# Reading a nanobody interface on an archaeal TRASH domain protein

One glutamate stood out at this site: it sat in a target loop where the starting nanobody met it with salt bridges, hydrogen bonds and hydrophobic side chains alike. The target was a TRASH domain-containing protein from Archaea, possibly just one domain of it. All structures and shifts in binding described here came from computation, not experiment.

Target: MTETLGLLVFEDENDVPKFTEDFNFTISREGYLTRDNEPIVCSCCNLVLKPKNLGAILPGSEVFYCADETCLADYVSEYLEK

Starting nanobody: QVQLVESGGGLVQAGGSLRLSCAVSGRNLDHAAIGWFRQAPGKEREFVATIWWDVDFTLYADSVKGRFTISRDTAKNMVFLQMNSLKIEDTALYYCAVAFRRPGGSFREPEVYDYWGQGTQVTVSS

Backbone model:
């Protein structure tokens, strides 16, 4: 994974399980990213996240984005231009 | 103009069953979370259950696990709460709510939900 615009970007789903402790989440038996038995969702579109559809994490926060390019554009608009 | 309309409330004896319905209109429900909350007189609004529209994920409050079942009909844009083995403590005004975006917080918290219905009364008698 790489860091772009302050985000940790994931291009390989096999990297996602390596960060469960760093970002305090679990991967359920069904393959969902969860915290406290709740799904973790894309902050832009509310998509329930899995390793395959996780695009990025904003370090130091609870903000996760799916891999959709329009959701990364929302991050730039919402967080970087403030 | 998102609208949520609850129905199916009423008076029921303890041990009985009711099925609540929530019709959601005004917006596409892709990735939505739709929840049920309840509020008894003199108490704060309490989480009951939430279902995600497009994945097989449900959440329940501990107090209702095993007795209540949340489900959905995607063709009709409806969410249901089947309430079995009702107790006097289940008496409350029941609300449905929808979340389309969540920058943070828990889906067990009412603040995460963007739009709310007017509520349907459930009264459980002994």

Residues are numbered sequentially along each chain, not by an antibody scheme. The glutamate was target Glu38, approached by binder Leu59 and Phe57 in CDR2 and by Arg102, Ser106, Phe107 and Arg108 in CDR3. CDR2 also covered the target's Tyr32, Thr34, Pro39 and Val48, while CDR1 His31 lay against its Cys45, Asn46 and Leu47. Every change below was made in the binder and compared with the running best.

## CDR2 and its CDR3 neighbours

Changing Trp52 to Tyr gave a large predicted loss. The tryptophan had rested on target Pro39 and Val48, and the mutant could not be placed confidently. A smaller, more polar ring may have covered that nonpolar surface poorly.

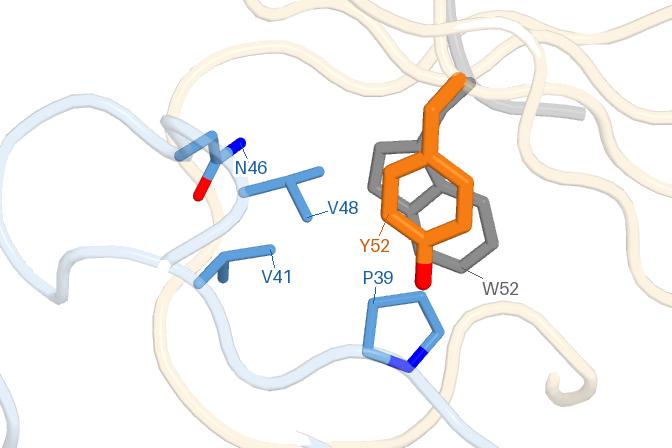
Trp52 to Tyr near target Pro39, Val41, Asn46 and Val48, with the old side chain gray, the new one orange and target residues blue. In every panel, a dashed line is a polar contact in that particular model; the text counts only contacts that most of the models share.

Gly105 to Lys, in CDR3, was predicted to be neutral, and the starting design remained the running best. Neither residue made lasting contact with the target, so the added charge apparently found no partner.

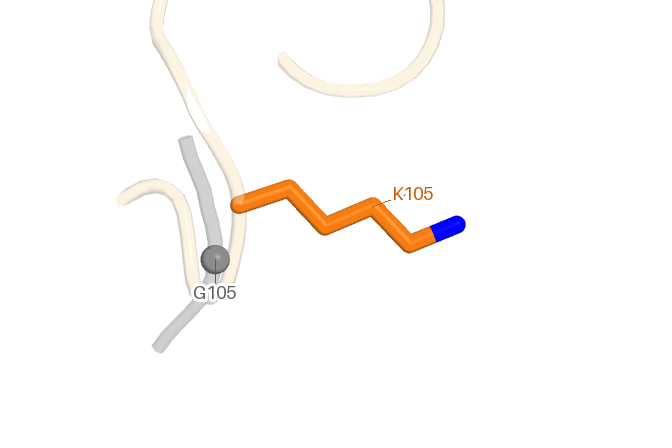
Gly105 to Lys, with no target residue near enough to draw.

A mutant combining Phe57 to Gly, Leu59 to Phe, Phe100 to Tyr and Phe107 to Tyr was predicted to be strongly deleterious. No reliable binding geometry emerged. Glycine removed the ring that had spanned target Tyr32, Thr34, Glu38 and Pro39, a plausible cost, but the blame could not be assigned to one change.

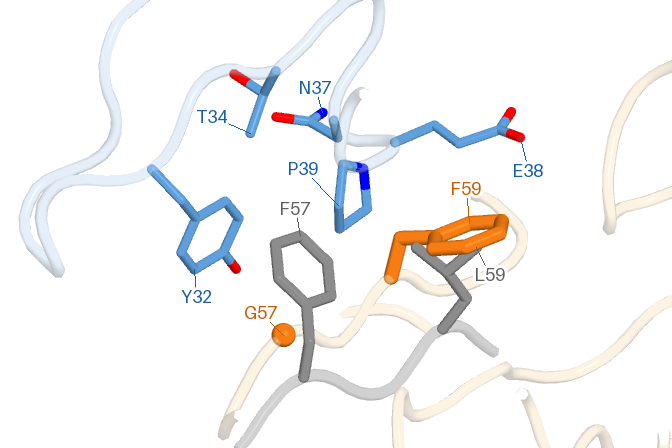
Phe57 to Gly and Leu59 to Phe near target Tyr32, Thr34, Asn37, Glu38 and Pro39.

Val55 to Tyr produced a large predicted loss. Valine had nestled against target Tyr32 and Val48, whereas the mutant had no dependable placement. The ring was perhaps too bulky for that spot.

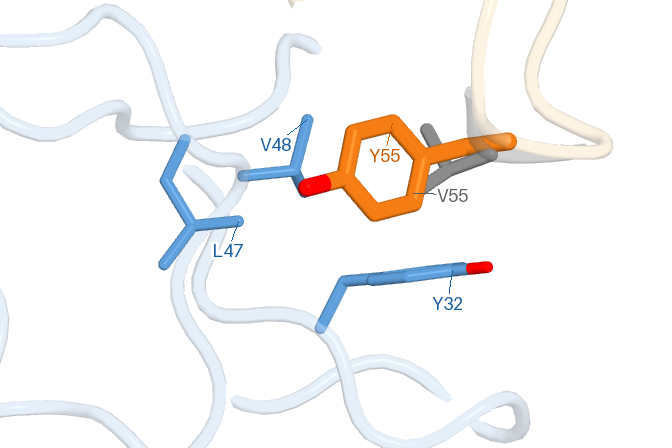
Val55 to Tyr beside target Tyr32, Leu47 and Val48.

## Around target Glu38, Val41 and Val48

Phe107 to Tyr on its own was predicted to be beneficial and became the running best. The residue kept its backbone hydrogen bond to target Glu38, while its ring traded contact with Val41 for contact with Glu38. Binder Phe100 and Arg102 also gained backbone hydrogen bonds to target Asn46, suggesting that the benefit came partly from CDR3 settling differently.

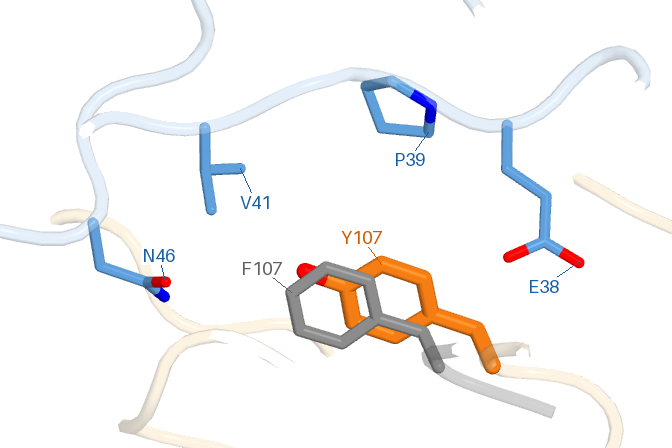
Phe107 to Tyr among target Glu38, Pro39, Val41 and Asn46.

For Val55 to Trp, the prediction was a large loss. As with tyrosine, the model found no convincing complex, consistent with limited room beside target Tyr32 and Val48.

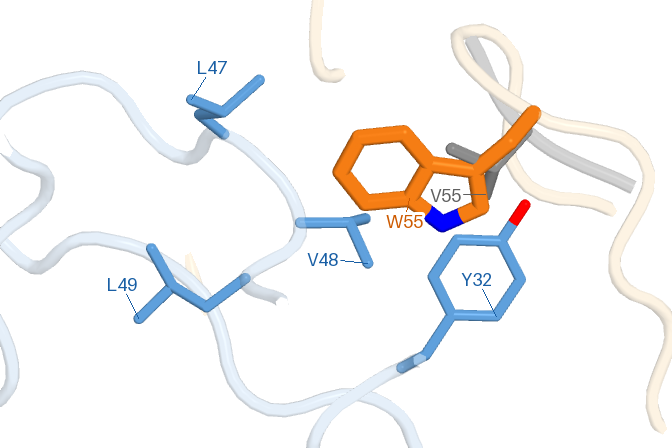
Val55 to Trp, overlaid on the earlier design's pose, near target Tyr32, Leu47, Val48 and Leu49.

Arg102 to Lys came out neutral in the prediction and was not kept. Lysine preserved the contacts with target Val41 and Ser43 and the backbone hydrogen bond to Asn46. The hydrogen bond to Ser43 disappeared, as did the one from binder Phe100 to Asn46, so neither seemed essential.

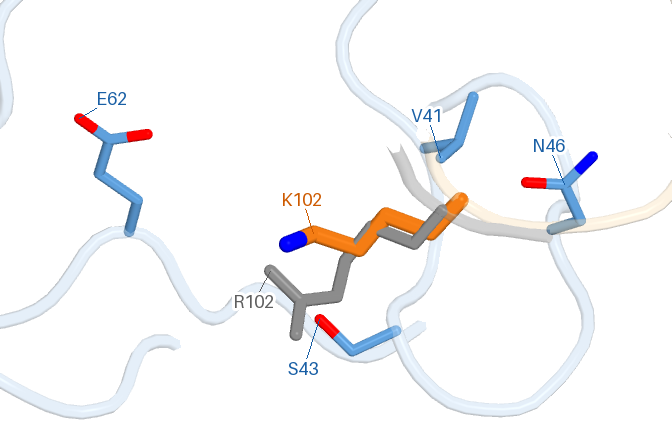
Arg102 to Lys near target Val41, Ser43, Asn46 and Glu62.

Together, Trp52 to Arg, Val55 to Phe, Leu59 to Thr and Ser106 to His were predicted to be highly deleterious. The mutant's position on the target was uncertain. It put a charge where tryptophan had covered target Pro39 and Val48, added a ring at 55 and replaced a serine that hydrogen-bonded to Glu38. Any of these could have contributed.

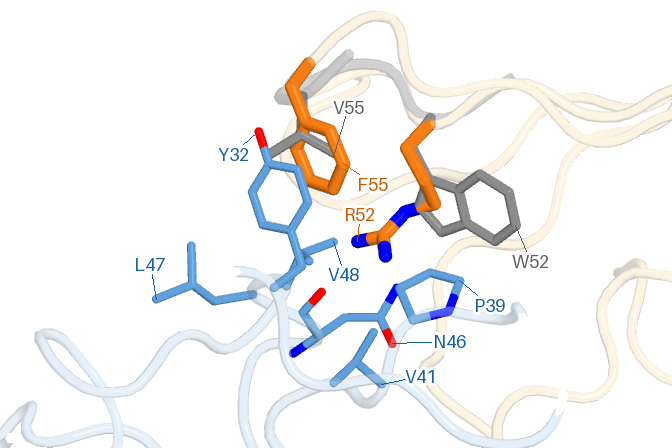
Val55 to Phe and Trp52 to Arg, overlaid on the earlier design's pose, near target Tyr32, Pro39, Val41, Asn46, Leu47 and Val48.

## The surface around target Tyr32 and Pro39

Val55 to Ile brought a predicted loss. Isoleucine touched the same target residues, Tyr32 and Val48, but binder Phe57 lost contact with Glu38. The extra carbon may have nudged the loop without reaching any new partner.

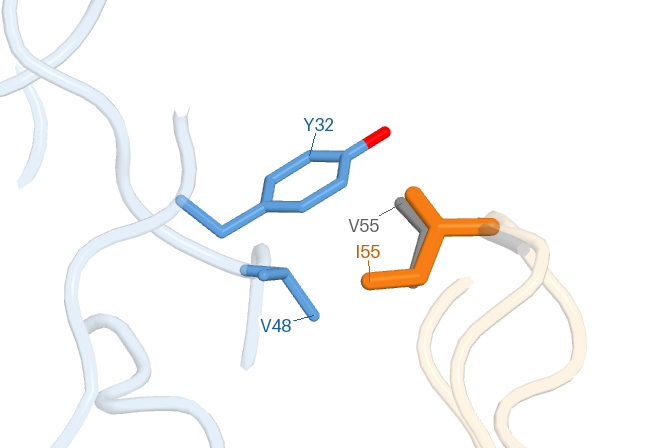
Val55 to Ile beside target Tyr32 and Val48.

Combining Val55 to Ile, Phe57 to Trp, Arg102 to Lys and Tyr107 back to Phe yielded a predicted gain, and all four changes entered the running best. Trp57 kept target Tyr32, Thr34 and Pro39, gave up Glu38, reached Ser28 and Asn37, and hydrogen-bonded to the Asn37 backbone. Indole offers both a broader face than phenylalanine and an NH donor, which plausibly suited this partly polar surface.

Ile55 now reached target Pro39, Phe107 regained Val41, and Arg108 bonded to the Asp36 backbone. Meanwhile Lys102 retained only Val41, and Trp52 let go of Val48. Trp57 was an attractive explanation, but it was never introduced alone. Since Ile55 had been deleterious by itself, context evidently mattered.

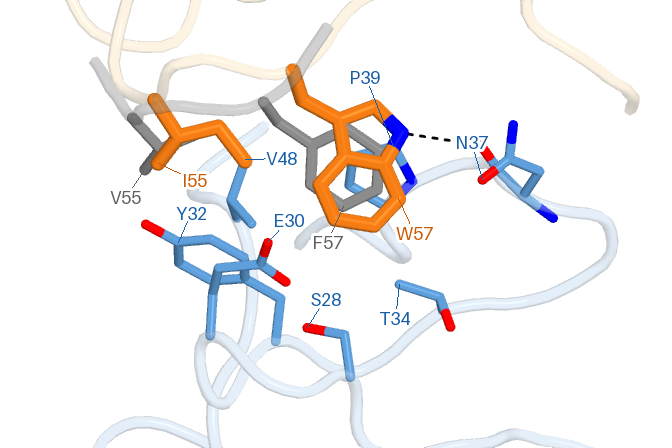
Phe57 to Trp and Val55 to Ile near target Ser28, Glu30, Tyr32, Thr34, Asn37, Pro39 and Val48.

In this new background, Trp52 to Tyr was predicted to be severely deleterious. Tryptophan's only steady partner had been target Pro39, yet replacing it again left the complex without a trustworthy arrangement. It may also have supported the shape of the binder's loops.

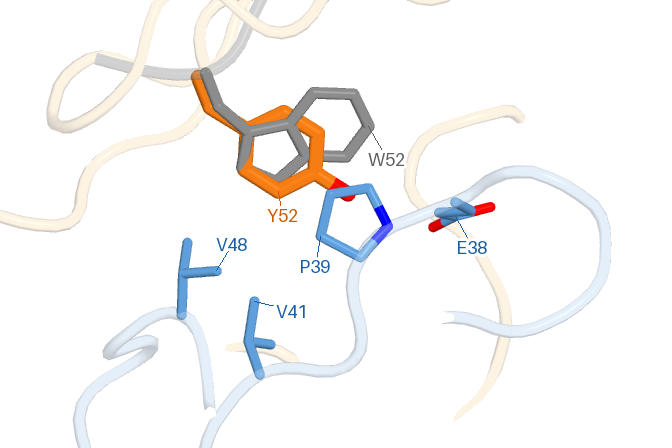
Trp52 to Tyr near target Glu38, Pro39, Val41 and Val48.

Leu59 to Arg led to a large predicted loss. Leucine had leaned on target Asn37 and Glu38. Arginine kept those contacts, formed a salt bridge with Glu38 and hydrogen-bonded to the Asp36 and Asn37 backbones. However, binder Arg108 lost its own bonds to Asp36 and Glu38. The new arginine seemed to compete for partners that were already taken.

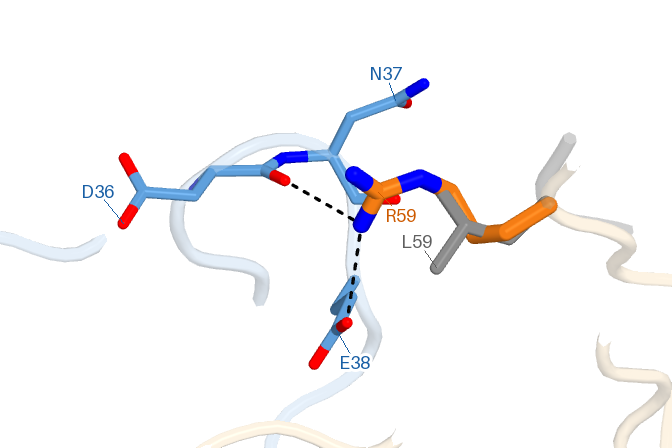
Leu59 to Arg beside target Asp36, Asn37 and Glu38.

Ile55 to Tyr was predicted to be strongly deleterious. Tyrosine still touched target Tyr32 and Val48 but missed Pro39, and binder Trp57 lost Ser28 and Asn37. This suggested that a ring at 55 disturbed the seating of its neighbour.

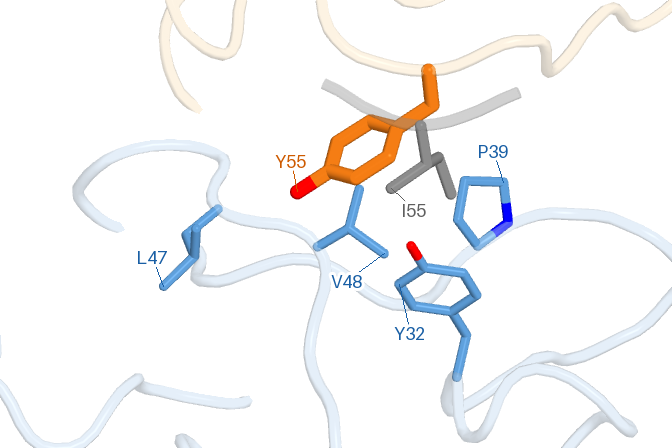
Ile55 to Tyr among target Tyr32, Pro39, Leu47 and Val48.

## The helical edge and the central loop

Pro103 to Arg, in CDR3, was predicted to be beneficial and joined the running best. Proline had made no lasting target contact, whereas arginine formed a salt bridge with Glu78 on a target helix. Binder Arg101 gained a hydrogen bond to the Cys44 backbone, Lys102 regained its backbone bond to Asn46, and His31 touched Cys45 again. Both the new charge pair and release from proline's backbone constraint could have helped.

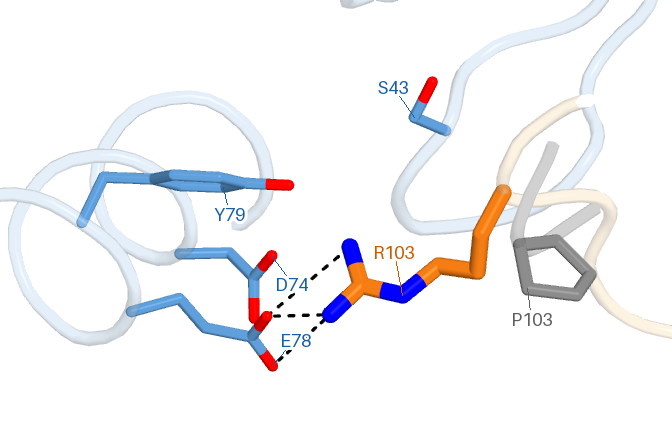
Pro103 to Arg near target Ser43, Asp74, Glu78 and Tyr79.

A large predicted loss followed from Phe107 to Trp. The bigger ring touched target Glu38 and Asn46 but lost Val41, and the backbone hydrogen bond to Glu38 broke. Binder Arg101 and Arg108 also lost their bonds to the Cys44 and Asp36 backbones. Tryptophan probably displaced a loop that had accommodated either phenylalanine or tyrosine.

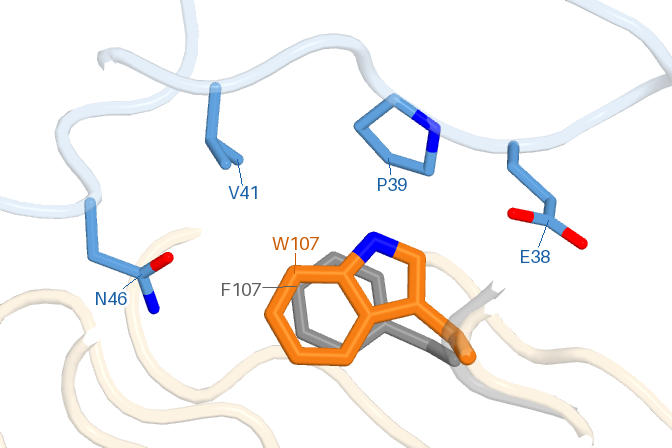
Phe107 to Trp among target Glu38, Pro39, Val41 and Asn46.

The mutant carrying Trp57 to Phe, Leu59 to Ile, Phe100 to Leu and Ser106 to Pro was predicted to be highly deleterious. Phe57 lacked the contact with target Ser28 and the hydrogen bond to Asn37, and Pro106 lost serine's hydrogen bond to Glu38. Ile59 touched Glu38 instead of Asn37, while position 100 stayed peripheral. Binder His31 and Arg101 also lost hydrogen bonds along the target's Ser43 to Asn46 stretch. Some new contacts formed, but the disruption was widespread and could not be traced to one change.

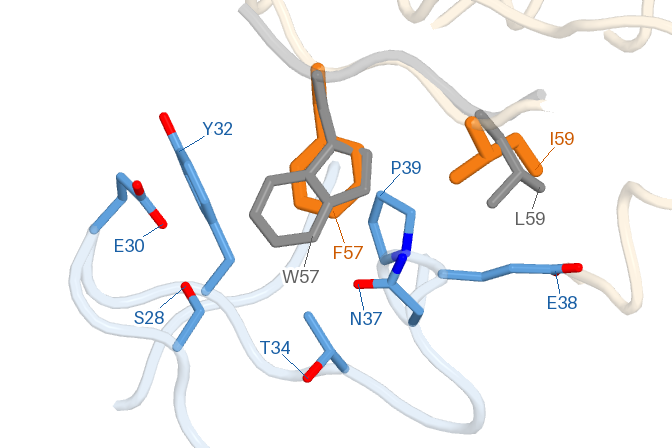
Trp57 to Phe and Leu59 to Ile near target Ser28, Glu30, Tyr32, Thr34, Asn37, Glu38 and Pro39.

Arg103 to Lys was predicted to be neutral, so arginine stayed. Lysine only grazed target Glu78, without the salt bridge. The earlier gain at this position may therefore have owed more to removing proline, or to general positive charge, than to that particular pairing.

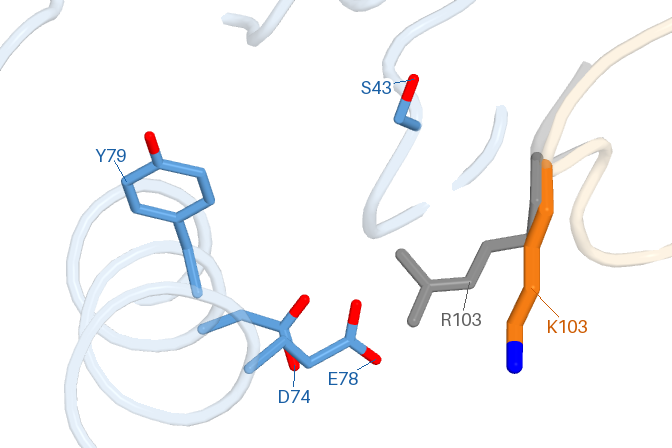
Arg103 to Lys near target Ser43, Asp74, Glu78 and Tyr79.

## The whole interface

The best design overall differed from the start by Val55 to Ile, Phe57 to Trp, Arg102 to Lys and Pro103 to Arg. It showed a large predicted gain over the starting nanobody, with a confidently modelled interface.

Final nanobody: QVQLVESGGGLVQAGGSLRLSCAVSGRNLDHAAIGWFRQAPGKEREFVATIWWDIDWTLYADSVKGRFTISRDTAKNMVFLQMNSLKIEDTALYYCAVAFRKRGGSFREPEVYDYWGQGTQVTVSS

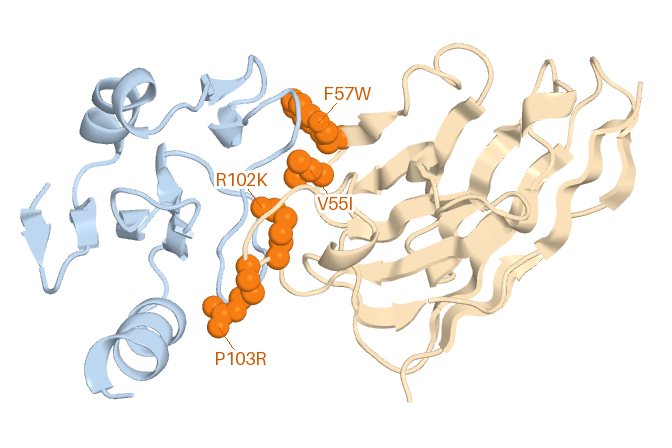
The final complex, with the target pale blue, the binder pale orange and side chains differing from the start as orange spheres.

Over the target's Tyr32, Pro39 and Val48, the predictions favored a closely fitted hydrophobic CDR2: tryptophan at 52, a compact branched residue at 55 and a broad aromatic at 57. Isoleucine at 55 was favored only in the combination that included Trp57.

Around target Glu38, they favored keeping binder Leu59, Ser106 and Arg108, with phenylalanine or tyrosine at 107 holding its backbone hydrogen bond. Binder His31 and the backbone at 102 secured target Asn46. Toward the acidic helix, Arg101 paired with target Asp74, and either arginine or lysine suited 103, as they did 102.

The changes to avoid, by these predictions, were tyrosine at 52, aromatic rings at 55, tryptophan at 107 and an arginine at 59 competing for Glu38.